# Fitting a nanobody to a DUF4180 domain-containing protein

The site on this DUF4180 domain-containing protein posed a mixed chemical problem. A tryptophan and a tyrosine offered rings to cover, but lay among charged side chains, amides and exposed backbone. A binder that buries such a surface must make up for the hydrogen bonds those polar groups would otherwise form with water.

Target sequence: MPDLVFDPDGPIIARDGDVNDFISAGWDAGADRLVIPVSRLAPEFFKLSTGLAGAVLQKCTNYNFRVAIVGDIAVHTDKSGPLRDFVYESNKRGDVRFVASMGEL

Starting nanobody (VHH, 126 residues): DVQLVESGGGLVQAGGSLRLSCAASGFTFSDYEMYWGRQAPGKGREWVSGIIPDGSDTAYASSVKGRFTISRDNAKNTLYLQMNNLKPEDTALYYCVKAPPRDYGGRRSFRKYSYWGQGTQVTVSS

This is the structural model for those sequences.
Amino acid sequence: MPDLVFDPDGPIIARDGDVNDFISAGWDAGADRLVIPVSRLAPEFFKLSTGLAGAVLQKCTNYNFRVAIVGDIAVHTDKSGPLRDFVYESNKRGDVRFVASMGEL
Amino acid sequence: DVQLVESGGGLVQAGGSLRLSCAASGFTFSDYEMYWGRQAPGKGREWVSGIIPDGSDTAYASSVKGRFTISRDNAKNTLYLQMNNLKPEDTALYYCVKAPPRDYGGRRSFRKYSYWGQGTQVTVSS
Repeated sequence: MPDLVFDPDGPIIARDGDVNDFISAGWDAGADRLVIPVSRLAPEFFKLSTGLAGAVLQKCTNYNFRVAIVGDIAVHTDKSGPLRDFVYESNKRGDVRFVASMGEL
Repeated sequence: DVQLVESGGGLVQAGGSLRLSCAASGFTFSDYEMYWGRQAPGKGREWVSGIIPDGSDTAYASSVKGRFTISRDNAKNTLYLQMNNLKPEDTALYYCVKAPPRDYGGRRSFRKYSYWGQGTQVTVSS
């Protein structure tokens, strides 16, 4: 399958270096898209000023992975216009998608 | 024809160093992400490291981070892997890997559209 779906229970991506294990797993599995539950992302990912989202997502796409972030992010987007705009533009481009559930993929 | 020719492998004592090279031809080297992969006896292929076209970003498997350094010389169409503080666990056949085209609709088929060299053997003795 071209998707690799990560378990909601597991190590958190809190620094850009943490994404390397996801890239490694995707590469070893021959996946085209990394499906990452929101539970695997530190809250700092959703604070654009930290730069974490940009760094993590750019590294995935640098190494030829599409990304899907799966889960409810309303607690973050309700409080941040810039994050809402980022998510909207990202979904429009399609290489990185934010979706509420697996069924939306 | 795409051609990737790895060299620089050999037998080395634990704690030693080796530098792998990959001579690339048959494509515009500077347009592509490049990777090192490896395969230990009895195991599947494992990602080791990657580098983007202009060399400004690199990534490493956790097992080699801090010990291995990927680099590229786009003028010489050559990919490198500097391997320091080698361990017996690093024993493997090491492959140079060319990424598929970014715009290819078959991104989903990364394995099918990646090109792998023949490999160079690295053996680390204790």

Every structure and binding verdict here came from computation rather than experiment. Residues are numbered sequentially along each chain, not by an antibody scheme. Each mutant was made from, and compared with, the best design so far, called the reference.

## E to N at position 33 and Y to D at position 104

Swapped into the starting design, these changes boosted predicted binding. In the binder's first recognition loop, CDR1, E33 had only grazed target N62 and N64. The shorter, neutral N33 hydrogen-bonded to the backbone of target N62, although binder Y35 lost its bond to target N64. Position 104, in CDR3, made no steady contact before or after. The new bond was a plausible source of the gain, but the changes were not separated. Both were carried forward.

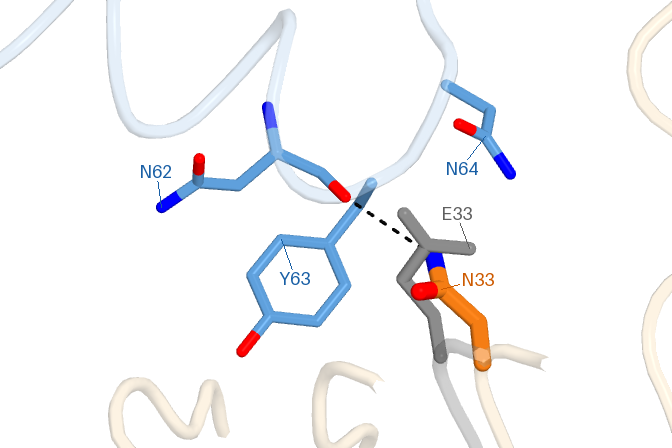
E to N at position 33, with the old side chain in gray, the new one in orange, and target N62, Y63 and N64 in blue. Dashes in these pictures mark polar contacts in a single prediction; the discussion ignores those that don't recur across predictions.

## N to T at position 33 and F to L at position 110

The binder was altered at both positions, and its modelled grip tightened. T33 gave up the backbone bond to target N62 and rested against target Y63, a contact suited to threonine's methyl group. In CDR3, L110 kept phenylalanine's contacts with target W27 and N64, reached F65 and made a backbone hydrogen bond to D32. Binder Y35 regained its bond to target N64 and binder S109 bonded to target D32, while binder G50 lost a backbone bond to target Y63. This mutant became the reference, though the comparison could not apportion the credit.

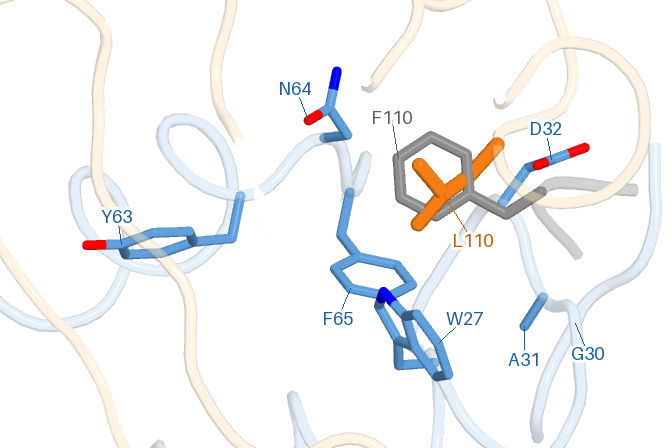
F to L at position 110, with target W27, D32, N64 and F65.

## Y to P at position 35 and D to M at position 57

This pair was annotated as strongly affinity-reducing in the prediction. Binder Y35, in CDR1, had lain against target W27 and Y63 and hydrogen-bonded to N64 and the Y63 backbone. Binder D57, in CDR2, had formed a salt bridge with target K59 and hydrogen bonds with Y63. Proline and methionine lack those polar side-chain groups, but the mutant could not be placed reliably, so its contacts were unknown. The reference stood.

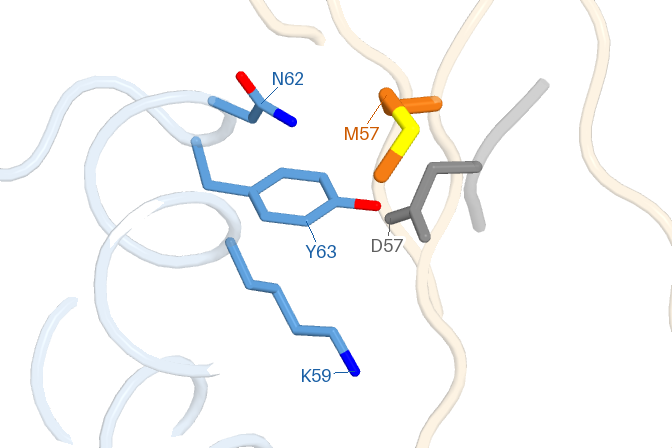
D to M at position 57, with target K59, N62 and Y63.

## G to Y at position 50

As the model saw it, this change was a large loss for binding. G50, in CDR2, had sat just within reach of target Y63. No dependable arrangement emerged for the mutant, perhaps because a bulky ring could not fit where glycine had only a hydrogen. Glycine was retained.

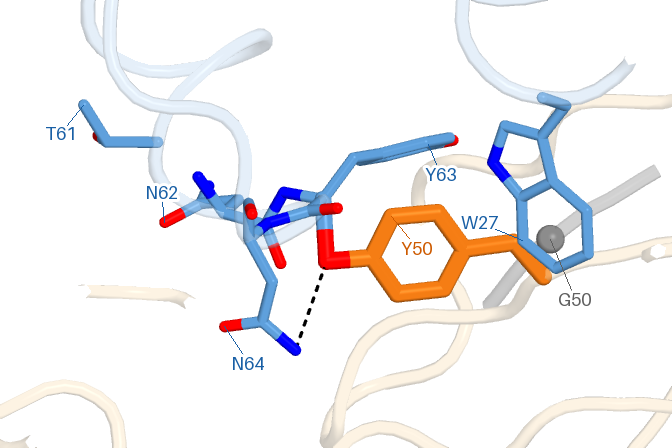
G to Y at position 50, with target W27, N62, Y63 and N64.

## Y to F at position 35

Introducing phenylalanine brought a decline in predicted binding. The ring still met target W27 and Y63, but without the hydroxyl, the hydrogen bonds to N64 and the Y63 backbone disappeared. New contacts from binder P100 to target N64 and binder R102 to target T61 did not compensate. Because only the hydroxyl had been removed, this was good evidence that its bonds mattered. Y35 stayed.

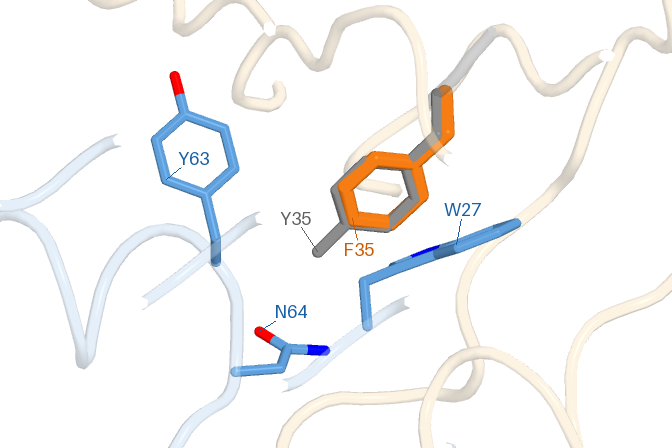
Y to F at position 35, with target W27, Y63 and N64.

## P to I at position 100 and R to A at position 107

Placed in the reference, these CDR3 changes severely impaired computed binding. P100 had only brushed target N64, and R107 target M1, and neither replacement made a steady contact. Binder S109 shifted its hydrogen bond from target D32 to the G30 backbone, and binder L110 lost target F65. These small differences did not explain so large a drop, though removing a rigid proline may have reshaped the loop. Neither change was kept.

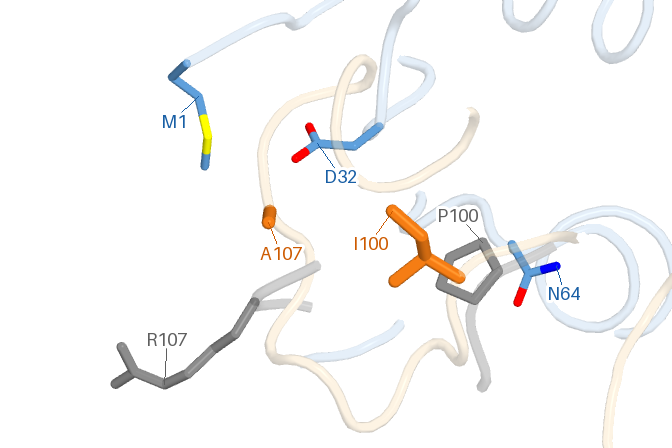
P to I at position 100 and R to A at position 107, with target M1, D32 and N64.

## I to E at position 51 and D to L at position 57

With these changes in CDR2, the binder's predicted grip was greatly loosened. L57 lost aspartate's salt bridge to target K59 and its hydrogen bonds to Y63, and hardly reached the target. Binder T58 lost its backbone bonds to the same residues, and binder Y35 its bond to target N64. E51 gained a backbone bond to target Y63, which isoleucine had merely skimmed, and other backbone bonds appeared. The loss of the polar network probably outweighed these, although E51 may have carried its own cost. The pair was discarded.

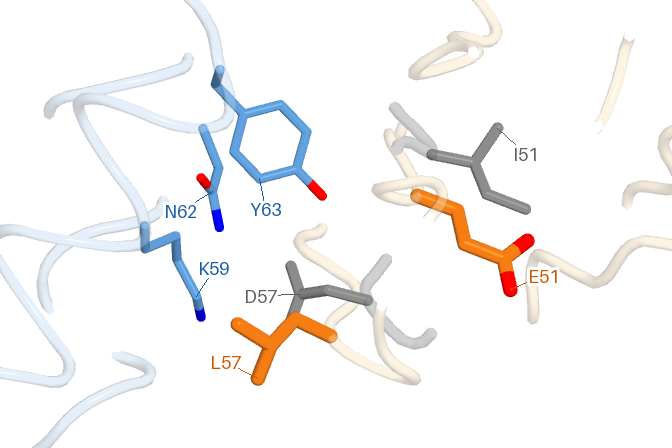
I to E at position 51 and D to L at position 57, with target K59, N62 and Y63.

## G to S at position 106

The computed annotation for this change was roughly affinity-neutral. G106, in CDR3, had made glancing contact with target R66, and serine found no lasting partner. This peripheral position apparently tolerated a small side chain without profiting from it. The reference kept glycine.

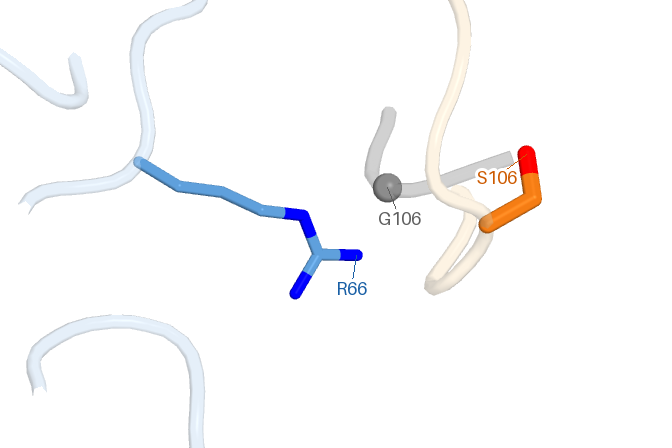
G to S at position 106, with target R66.

## D to T at position 57 and A to G at position 59

Judged by the prediction, this pair was a heavy loss for binding. Threonine could not supply the charge that D57 had presented to target K59, and glycine removed the methyl group that binder A59, also in CDR2, had set against target Y63. Either could have contributed, but the mutant's placement was too uncertain to tell. Both were dropped.

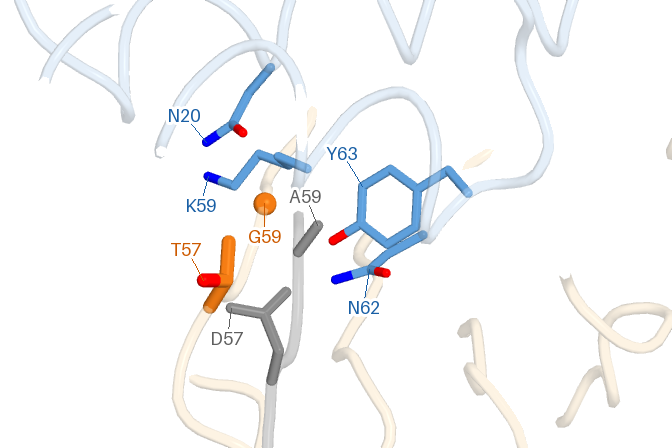
D to T at position 57 and A to G at position 59, with target N20, K59, N62 and Y63.

## T to S at position 33 and Y to L at position 35

Making these CDR1 changes gave a steep decline in expected binding. Lacking threonine's methyl group, S33 left target Y63 and only grazed N62. L35 still touched target W27 and Y63 but formed neither of tyrosine's hydrogen bonds. A backbone bond to target Y63 also passed from binder T58 to G50. As with phenylalanine, nonpolar contact alone seemed insufficient at position 35, though S33 may have shared the blame. The reference was unchanged.

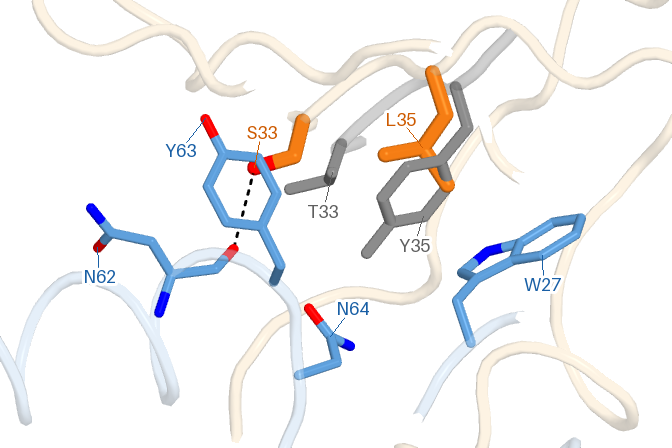
T to S at position 33 and Y to L at position 35, with target W27, N62, Y63 and N64.

## L to F at position 110

Swapped back into the reference, phenylalanine boosted predicted binding. F110 kept the contact with target W27 and the backbone bond to D32 but lost leucine's contacts with N64 and F65, and binder S109 lost its bond to target D32. The contacts alone did not explain the gain, though an aromatic ring may have suited the tryptophan better. This mutant became the reference.

It differed from the first mutant only in having T rather than N at position 33. The earlier paired gain could therefore be traced to threonine, with leucine carried along as a passenger.

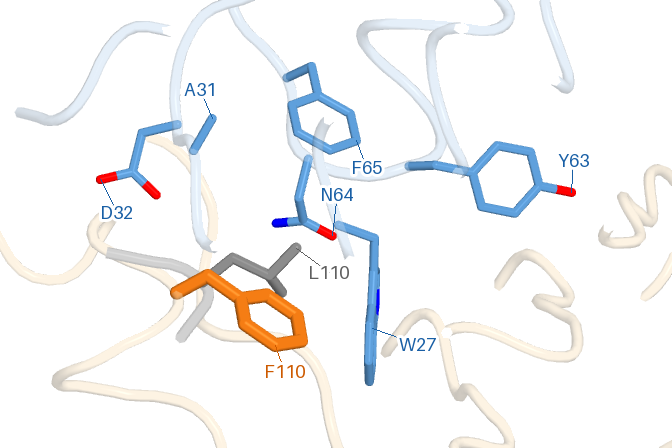
L to F at position 110, with target W27, D32, N64 and F65.

## A to F at position 59 and D to N at position 103

The binder was altered by this pair, and its computed grip was much loosened. A59 had nestled against target Y63, while D103, in CDR3, had lain near the like charge of target D95. Removing that repulsion might have been expected to help, which made crowding by F59 the likelier fault. This remained an inference, since no trustworthy complex was obtained and neither change was tested alone. Both were set aside.

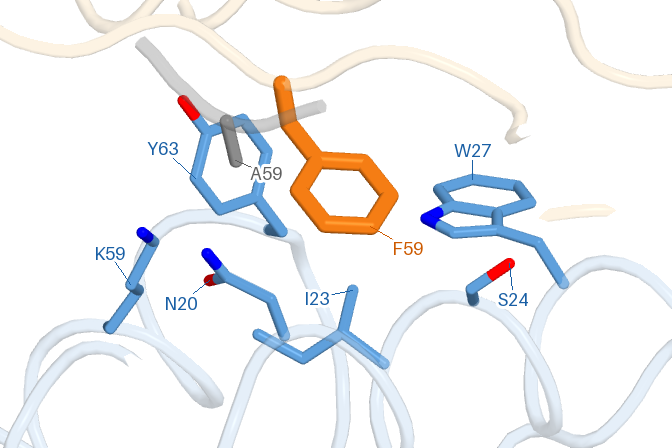
A to F at position 59, with target I23, S24, W27, K59 and Y63.

## Y to D at position 35 and G to P at position 50

The predicted annotation here was sharply affinity-reducing. Aspartate removed the ring that had covered target W27 and Y63, and was probably too short to reproduce tyrosine's hydrogen bonds. Proline replaced a flexible glycine beside target Y63 with a constrained ring. The mutant had no reliable binding geometry against which to check these ideas, and the reference stood.

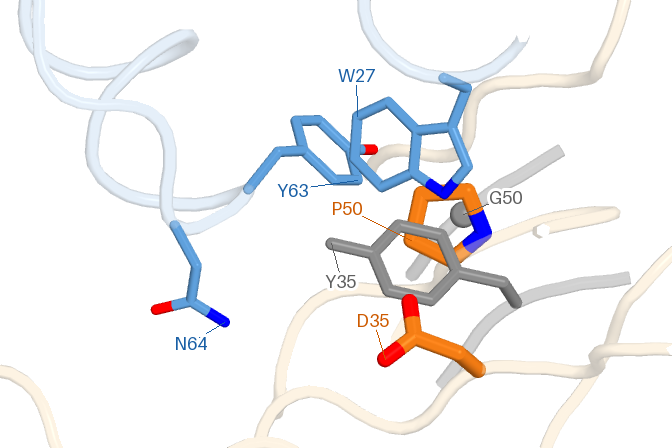
Y to D at position 35 and G to P at position 50, with target W27, Y63 and N64.

## D to M at position 57

In the model's view, this single change was a major loss for binding. M57 lay against target K59 and Y63 and kept a backbone bond to Y63, but the salt bridge and side-chain hydrogen bond were gone. Binder T58 lost its backbone bonds to both residues, as it had in the L57 mutant. With position 57 now isolated, the result suggested that the carboxylate both paired with the lysine and held the neighbouring binder backbone in place. D57 was retained.

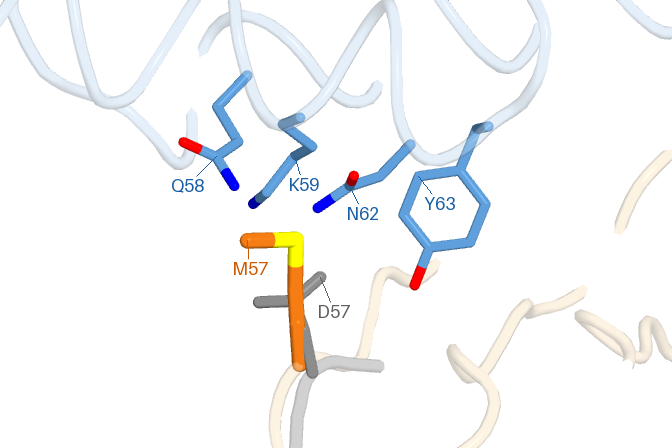
D to M at position 57, with target Q58, K59, N62 and Y63.

## T to K at position 33 and R to G at position 107

Introducing these changes produced a large fall in predicted binding. K33 left target Y63 but touched N62 and hydrogen-bonded to N64 and the backbones of T61 and N62. Meanwhile, binder Y35 lost its bond to the target Y63 backbone, and binder F110 lost target W27 and D32, meeting N64 instead. The long lysine may have won its bonds at the expense of more valuable contacts. Position 107 had no steady contact in either form, but glycine could have made CDR3 more mobile. Neither change was adopted.

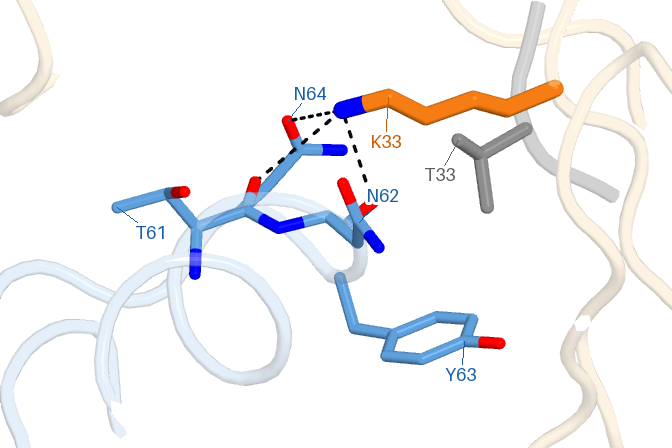
T to K at position 33, with target T61, N62, Y63 and N64.

## D to R at position 103 and S to G at position 109

Put into the reference, these CDR3 changes impaired modelled binding. R103 removed the like-charge approach to target D95 but formed no steady contact. G109 made a backbone bond to target D32, which serine had only brushed, and binder R111 reached target G30. These seemingly favorable contacts did not account for the decline, which might have reflected altered loop flexibility. The reference was kept.

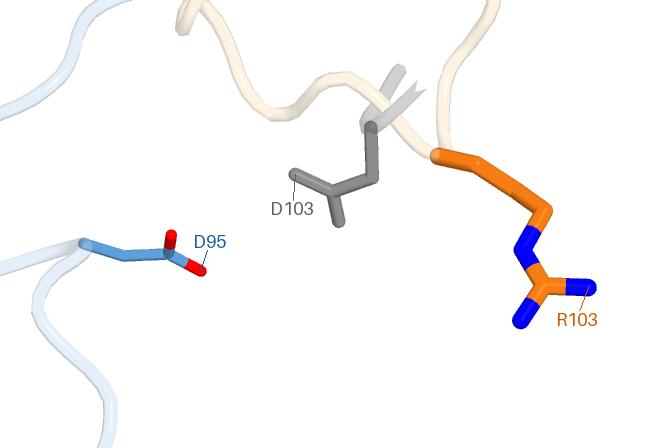
D to R at position 103, with target D95.

## The resulting design

The best design overall was the mutant made by L to F at position 110: DVQLVESGGGLVQAGGSLRLSCAASGFTFSDYTMYWGRQAPGKGREWVSGIIPDGSDTAYASSVKGRFTISRDNAKNTLYLQMNNLKPEDTALYYCVKAPPRDDGGRRSFRKYSYWGQGTQVTVSS

It differed from the start only by E to T at position 33 and Y to D at position 104. Its predicted binding was far better, and its interface was modelled with confidence. The contribution of D104 was never isolated.

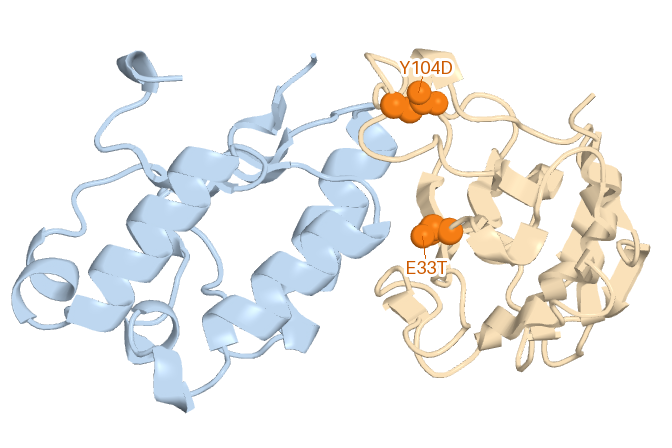
The whole final complex, with the target in pale blue, the binder in pale orange and the side chains that differ from the start as orange spheres.

## What this target wants from a binder

The predictions favored covering target W27 and Y63 while satisfying the polar groups around them. Binder Y35 did both, and even its hydroxyl was missed when removed. Position 57 called for aspartate, paired with target K59 and bonded to Y63. At position 33, compact threonine was preferred to asparagine, and at position 110, phenylalanine was preferred to leucine against target W27. Binder W47 and W116 also covered that tryptophan, I52 and T58 met target Y63, and R102 formed a salt bridge with target D95, though none of these was varied.

The predictions argued against trading polar bonds for nonpolar contact at binder positions 35 and 57, and against bulk at position 50 and probably 59. They also counselled caution in CDR3, where paired changes involving P100, D103, R107 and S109 fared worse despite those residues' slight contact with the target. Extra contacts were no guarantee of better predicted binding, especially when those around target W27, K59 and Y63 were disturbed.